The binder covered a patch of loops and short strands on a putative LysR family transcriptional regulator from Gordonia, a surface where greasy side chains, charged groups and exposed backbone lie close together.

Target: MSDDFTLTQLRYFMAVAEAGSMTAAAQSLSVTQSTVSAAIAQLEHEVGQPLFIRLARRGLELTPAGRRLRSHTIGFLEDAGALLSAARDEEAELDGEMTVGIFAPLAPFRAPILLQAFERRYPRVHVTFYEADQEGLRRALEQGRCEVALMYDLGVAVAADAQVVETVAPHVIVASNHPATQNPYAEVSLRDLADQPFVLYDVPHSRDYFLALFRQLGISPRIRHRASGYETVRSFVARGHGYSILNQRLHHDITYSGGSVFPLRIVEDLPPIKVVLLFPSLGAPTRRATAFADVCRELYGVNSAQPPSN

Starting binder, a 64-residue minibinder: MSSEEKDRAARYFFEFLIDAFFDDPNPPGELTEETLEFAFRHFRKFGFTYEEFMRIYRRFLEDR

The predicted pose of the binder on its target:
Amino acid sequence: MSDDFTLTQLRYFMAVAEAGSMTAAAQSLSVTQSTVSAAIAQLEHEVGQPLFIRLARRGLELTPAGRRLRSHTIGFLEDAGALLSAARDEEAELDGEMTVGIFAPLAPFRAPILLQAFERRYPRVHVTFYEADQEGLRRALEQGRCEVALMYDLGVAVAADAQVVETVAPHVIVASNHPATQNPYAEVSLRDLADQPFVLYDVPHSRDYFLALFRQLGISPRIRHRASGYETVRSFVARGHGYSILNQRLHHDITYSGGSVFPLRIVEDLPPIKVVLLFPSLGAPTRRATAFADVCRELYGVNSAQPPSN
Amino acid sequence: MSSEEKDRAARYFFEFLIDAFFDDPNPPGELTEETLEFAFRHFRKFGFTYEEFMRIYRRFLEDR
């Protein structure tokens, strides 16, 4: 490998990847289109593969090699800037745009608070949240669409650098007038509910987790309804269509349907899930993604089930 | 319910709500007024007065 590429060529590559057009990238960079085209050609020569492909929709998109290069280039350019700041005896300021993946049930009560805290500390970093289910987030990390994701540990390989933010036990929800609410301890046996209609939060990986809870007890749920919306599940339960099992509890009992749910502790010992911070498997985490993870742990680490150090 | 039974049931529910519910970040390990009102509506059905309920909650916080 000759290593005959430059930081400028990498910056041009990133601009083309963002703009989807060499002409638009050249305009944003205040250089000629031929200058940008030459930089891309040089990088493609060094890699030995195309980095872009023109699709019928009249745009450039990254090839697999291009996605791999992009996923490493962001951190590489950050490190180059940090090197110069270190020589100048300066702290490198974090800047740029970052997409953070977040599991949809976490988003309403985690994302606004996290964004507020993060922007206060890092005002030059512009965060966009990508809200999806577990599988959508796994794909977004693989494709480099997200630099970091806050999600459950379900259906994903836990990377060596995965960071646990919190551990969340499952609990039952019922309508506020359900007979099980007549227990002053607010607890219920899942075995005692098994023959009642169950409303399943039915998205990939979460579905399997909830069904496994029943299998662990040697019972089967009577699945009456399936919904892919968290609030849809709560609303069906509130209106008396059955019970459900969820991990995260919202701040209030009222649902969009106007009815209320009541949370019950499950008396059986069932496995919790972990809320984790995951990074793309290719390349090192960027410094801004690491900073986001640090803010998450500062705000929520005290609520994790991790034992305290001495 | 006896006084001891009321104390155990309320503390058990407070622990559950704190563990399952994050009123972060202010103040950590406490329940919001909204959540306390929700909890009291539950315990009122079992003969709790508001004064008794809040006394148990304050002691729960002190013992943590």

All structures and binding changes described here were computed, and none was measured in a lab.

## Variant 1: D24L+F46V

Binding after D24L+F46V was predicted to be far weaker than for the starting design. The binder's loop residue Asp24 had only grazed the target, while its Phe46, in helix 2, had rested against target residues Gln182, Asn183 and Pro184. The variant could not be placed reliably, perhaps because valine was too short to cover that loop.

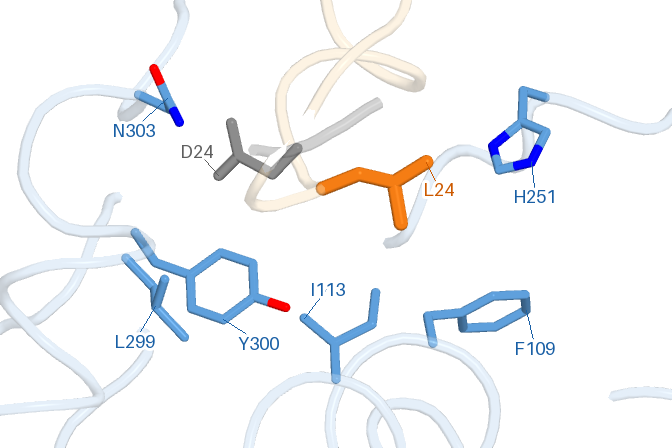
D24L near target residues Ile113, Leu299 and Tyr300, with the old side chain gray, the new one orange and the target's residues blue. In every panel, a dashed line is a polar contact in that particular model; the discussion ignores those that don't recur across predictions.

## Variant 2: E5M+F46M

Predicted affinity following E5M+F46M turned out far lower, again without a dependable pose. Glu5, in binder helix 1, had hardly reached the target's Tyr185, so suspicion fell on Phe46. Flexible methionine may be a poor substitute for a flat ring lying against proline.

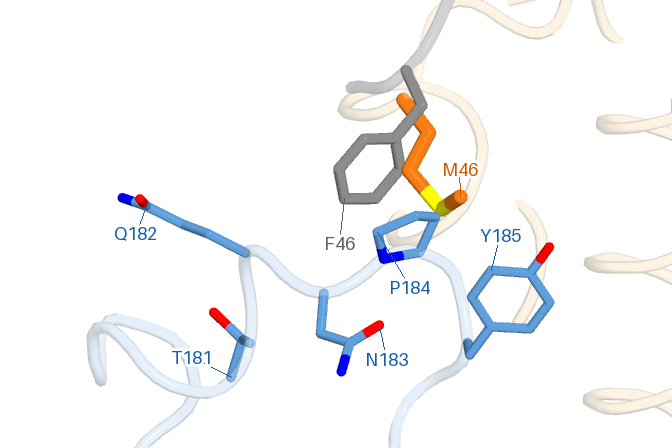
F46M laid onto the earlier pose, beside target residues Gln182, Asn183 and Pro184.

## Variant 3: D23H+F38Y+R41N

Once D23H+F38Y+R41N was made, the modelled interaction was undermined. In the binder's loop, His23 traded a hydrogen bond to the target's His251 for one to Arg110. In helix 2, Tyr38 hydrogen-bonded to the target's Asp253 but gave up phenylalanine's packing on Phe262 and Pro263, while Asn41 lost arginine's salt bridge to Asp253. Those losses may have outweighed the new bonds.

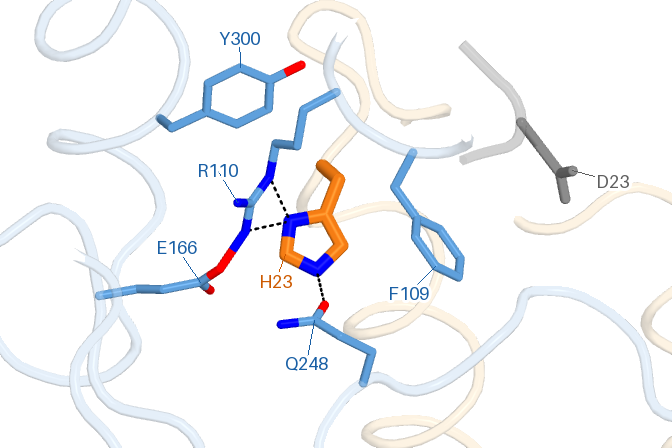
D23H near target residues Arg110, Glu166 and Tyr300, with the old binder laid onto the new pose.

## Variant 4: R8W+F22R

Variant R8W+F22R was predicted to behave much like the running best. The binder's Trp8 settled on the target's Tyr185, which arginine had only brushed, and Arg22 formed a salt bridge with the target's Glu166 where phenylalanine had no lasting contact. Packing lost at binder residues Tyr12 and Phe21 possibly offset these additions.

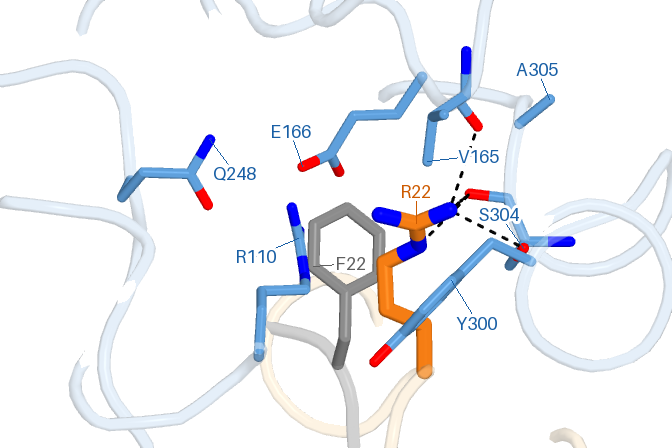
F22R with target residues Arg110, Glu166 and Gln248.

## Variant 5: F16H+F38Y

F16H+F38Y may render the binder far less potent, the prediction indicated, and no trustworthy pose emerged. Phe16, in binder helix 1, had nestled among the target's His171, Pro263, Leu264 and Arg265. Since F38Y had still allowed a pose in variant 3, the smaller, more polar histidine was the likelier cause.

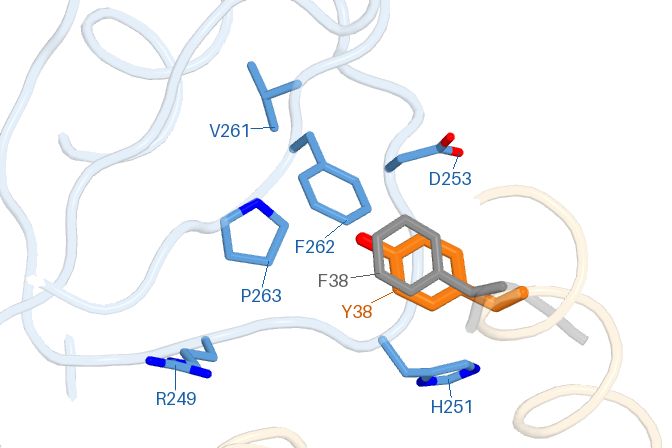
F38Y near target residues Asp253, Phe262 and Pro263.

## Variant 6: F21Q+T35A

Binding after F21Q+T35A was computed to be stronger, making this the running best. In the binder's loop, Phe21 had covered target residues Arg249, Leu250 and His251, whereas Gln21 kept only His251. Ala35, in helix 2, packed on that same histidine, which threonine had scarcely touched. The binder shifted, bringing its Phe22 against the target's Ile113 and Leu114. Trimming the two side chains may have allowed a better seating.

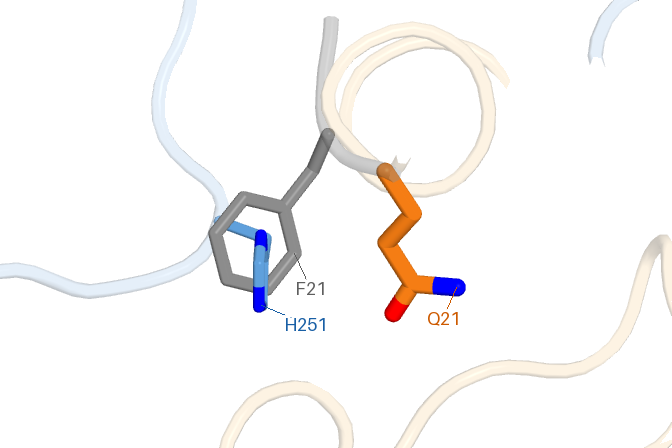
F21Q beside the target's His251, with the old binder laid onto the new pose.

## Variant 7: A20I+F38N

Predicted affinity following A20I+F38N turned out higher, and both mutations were carried forward. Replacing alanine at the end of binder helix 1, Ile20 reached the target's His171 and formed a backbone hydrogen bond with Arg249. Asn38 surrendered the ring's packing on Phe262 and Pro263 but hydrogen-bonded to the target's Asp253 and the backbone of Val261, suggesting that a short amide suited this polar edge. The pose moved again, restoring the hydrogen bond from the binder's Tyr12 to the target's Glu187.

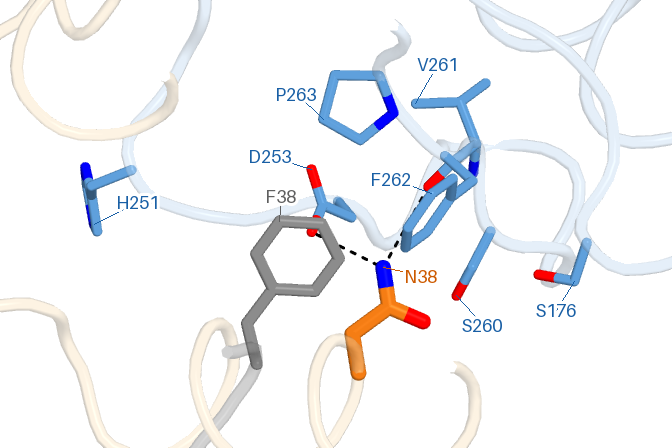
F38N with target residues Asp253, Val261 and Phe262.

## Variant 8: F22P+D24S

Once F22P+D24S was made, the predicted interaction was roughly preserved. The binder's Phe22 had by now spread over target residues including Leu106, Phe109 and Arg110, with a backbone bond to Arg249. Proline, which cannot donate such a bond, packed on Phe109, Arg249 and Leu250, while Ser24 just grazed His251. A stiffer loop may have compensated, but the running best stood.

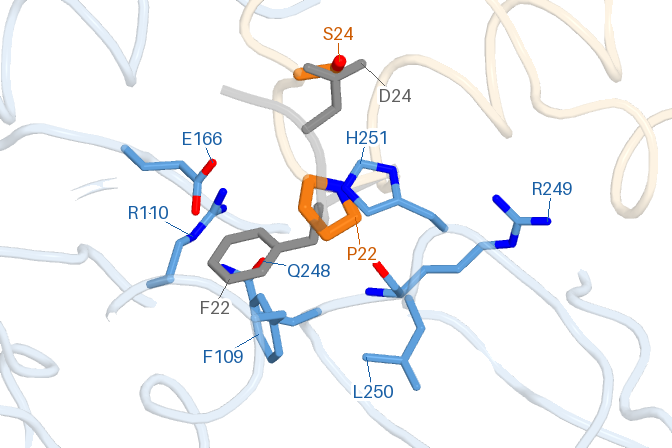
F22P and D24S near target residues Phe109, Arg249, Leu250 and His251.

## Variant 9: F13L+D23F

Variant F13L+D23F behaved as a compromised binder in the prediction. Phe13, in binder helix 1, had spanned the target's Ala186, Phe262 and Pro263, while leucine reached only Phe262. Phe23 gained packing on Phe109, Arg249 and Leu250 but lacked aspartate's hydrogen bond to His251. Either loss could have been responsible.

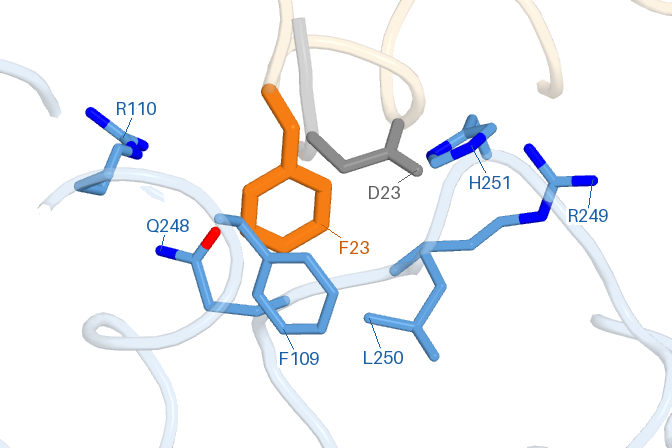
D23F among target residues Phe109, Arg249, Leu250 and His251.

## Variant 10: Q21S+F22P+A35R

Q21S+F22P+A35R may render the binder more potent, according to the prediction, and it became the running best. The binder's Ser21 largely withdrew from the target, while Pro22 lay along Arg249, Leu250 and His251. Where alanine had made only glancing contact, Arg35 formed a salt bridge with the target's Asp253, packed on His251 and hydrogen-bonded to the Leu250 backbone. The binder's Ile20 also gained a backbone bond to Leu250. Arginine's reach and charge offered a plausible explanation, although no variant isolated it.

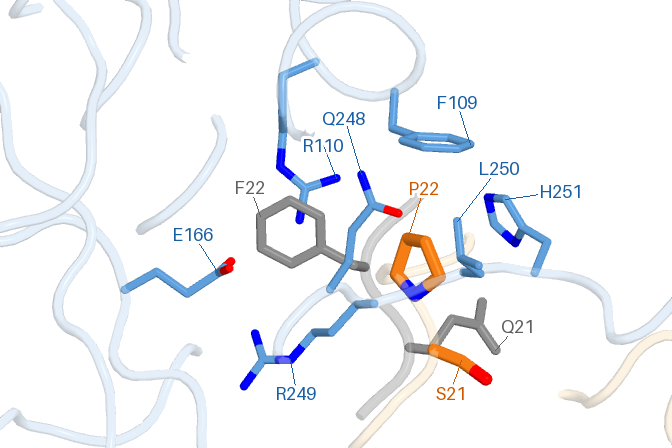
F22P and Q21S beside target residues Arg249, Leu250 and His251.

## Variant 11: A9Y+F16E

Binding after A9Y+F16E was expected to be far weaker, and the pose was uncertain. The binder's Ala9 had sat against the target's Tyr185, where tyrosine might not fit. Glutamate put a charge where Phe16 had packed on Pro263 and Leu264, probably a poor exchange even with the target's Arg265 nearby.

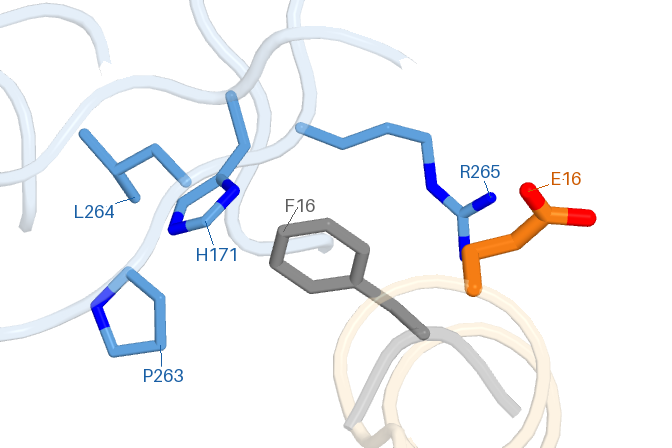
F16E laid onto the earlier pose, among target residues His171, Pro263, Leu264 and Arg265.

## Variant 12: F16L+I20V+R35A

Computed affinity following F16L+I20V+R35A turned out far lower, with no reliable placement. The mutations shrank both binder side chains that had shared the target's His171 and Pro263, and removed the arginine paired with Asp253. Alanine at position 35 had served in earlier running bests, so the thinner hydrophobic packing probably contributed.

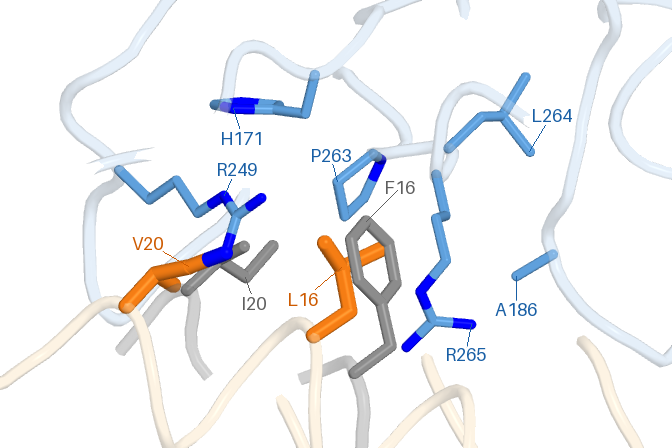
F16L and I20V near target residues His171, Pro263 and Leu264.

## Variant 13: D23N+N38Q

Once D23N+N38Q was made, the predicted interaction was weakened. The binder's Asn23 lost aspartate's contact with the target's Asn303. Gln38 still hydrogen-bonded to Asp253 and now touched Phe262, but missed the Val261 backbone, and the binder's Glu34 lost its bonds to the backbone of Asp253 and Ile254. The longer amide may have disturbed this network.

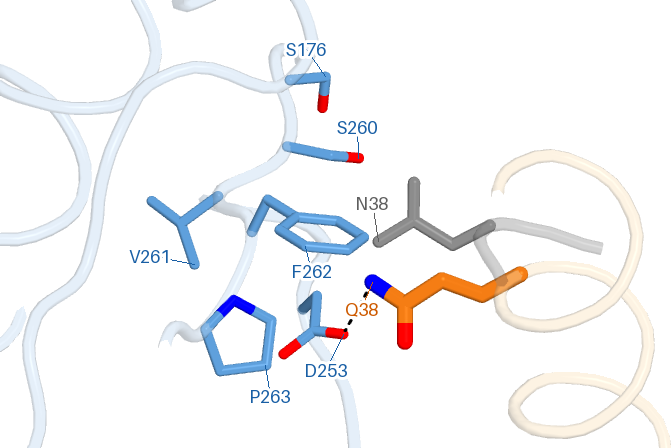
N38Q with target residues Asp253, Val261 and Phe262.

## Variant 14: F16L+I20D

Variant F16L+I20D was modelled as a severely compromised binder. Its Leu16 still met the target's His171, Pro263 and Leu264 but not Arg265, and Asp20 kept neither isoleucine's packing nor its backbone bond to Leu250. The pose shifted, and the binder's Tyr12 lost its hydrogen bonds to Glu187 and Arg265. A smaller side chain and a charged one apparently could not hold this patch.

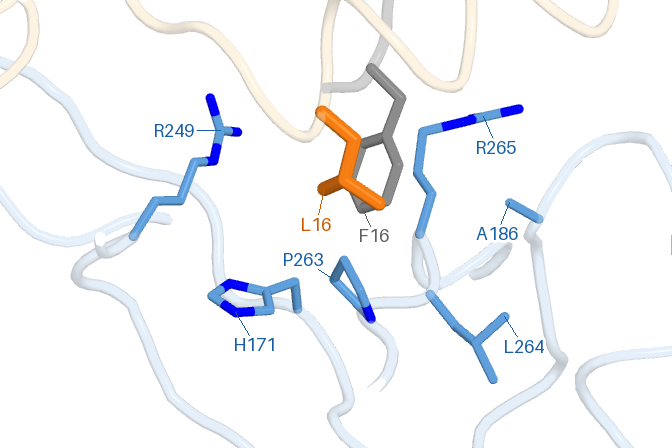
F16L among target residues His171, Pro263, Leu264 and Arg265.

## What this target wants

Variant 10 was the best overall, with a confidently modelled interface and far stronger predicted binding than the start. It carried A20I+F21S+F22P+T35R+F38N.

Final binder: MSSEEKDRAARYFFEFLIDISPDDPNPPGELTEERLENAFRHFRKFGFTYEEFMRIYRRFLEDR

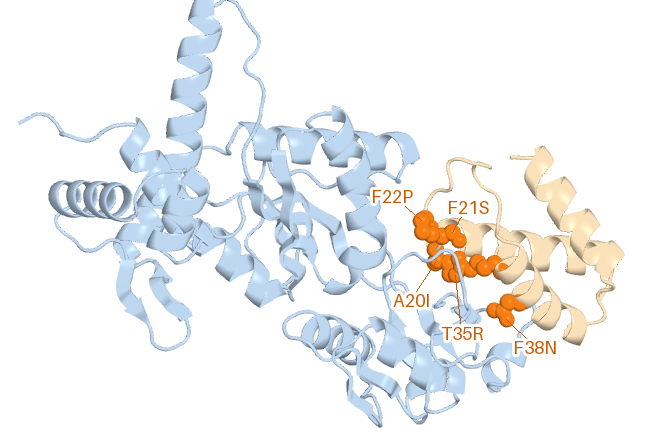
The whole final complex, with the target pale blue, the binder pale orange and side chains that differ from the start as orange spheres.

Mutations always came in groups, so each preference is an inference. The predictions favor a hydrophobic face on binder helix 1, with Phe13 on the target's Phe262, and Phe16 and Ile20 on His171 and Pro263. Beside them, the binder's Tyr12 supplies hydrogen bonds to Glu187 and Arg265. In the binder's loop, a small residue at 21 and proline at 22 suit the target's Arg249 to His251 stretch.

On helix 2, the predictions favor long, positive Arg35 and short, polar Asn38 around the target's Asp253 and nearby backbone, with aromatic Phe46 against Pro184. They argue against replacing the binder's Asp23, putting a charge at 20 or lengthening the amide at 38. Above all, they favor keeping Phe16 and Phe46, since every variant that replaced either was predicted to bind far more weakly.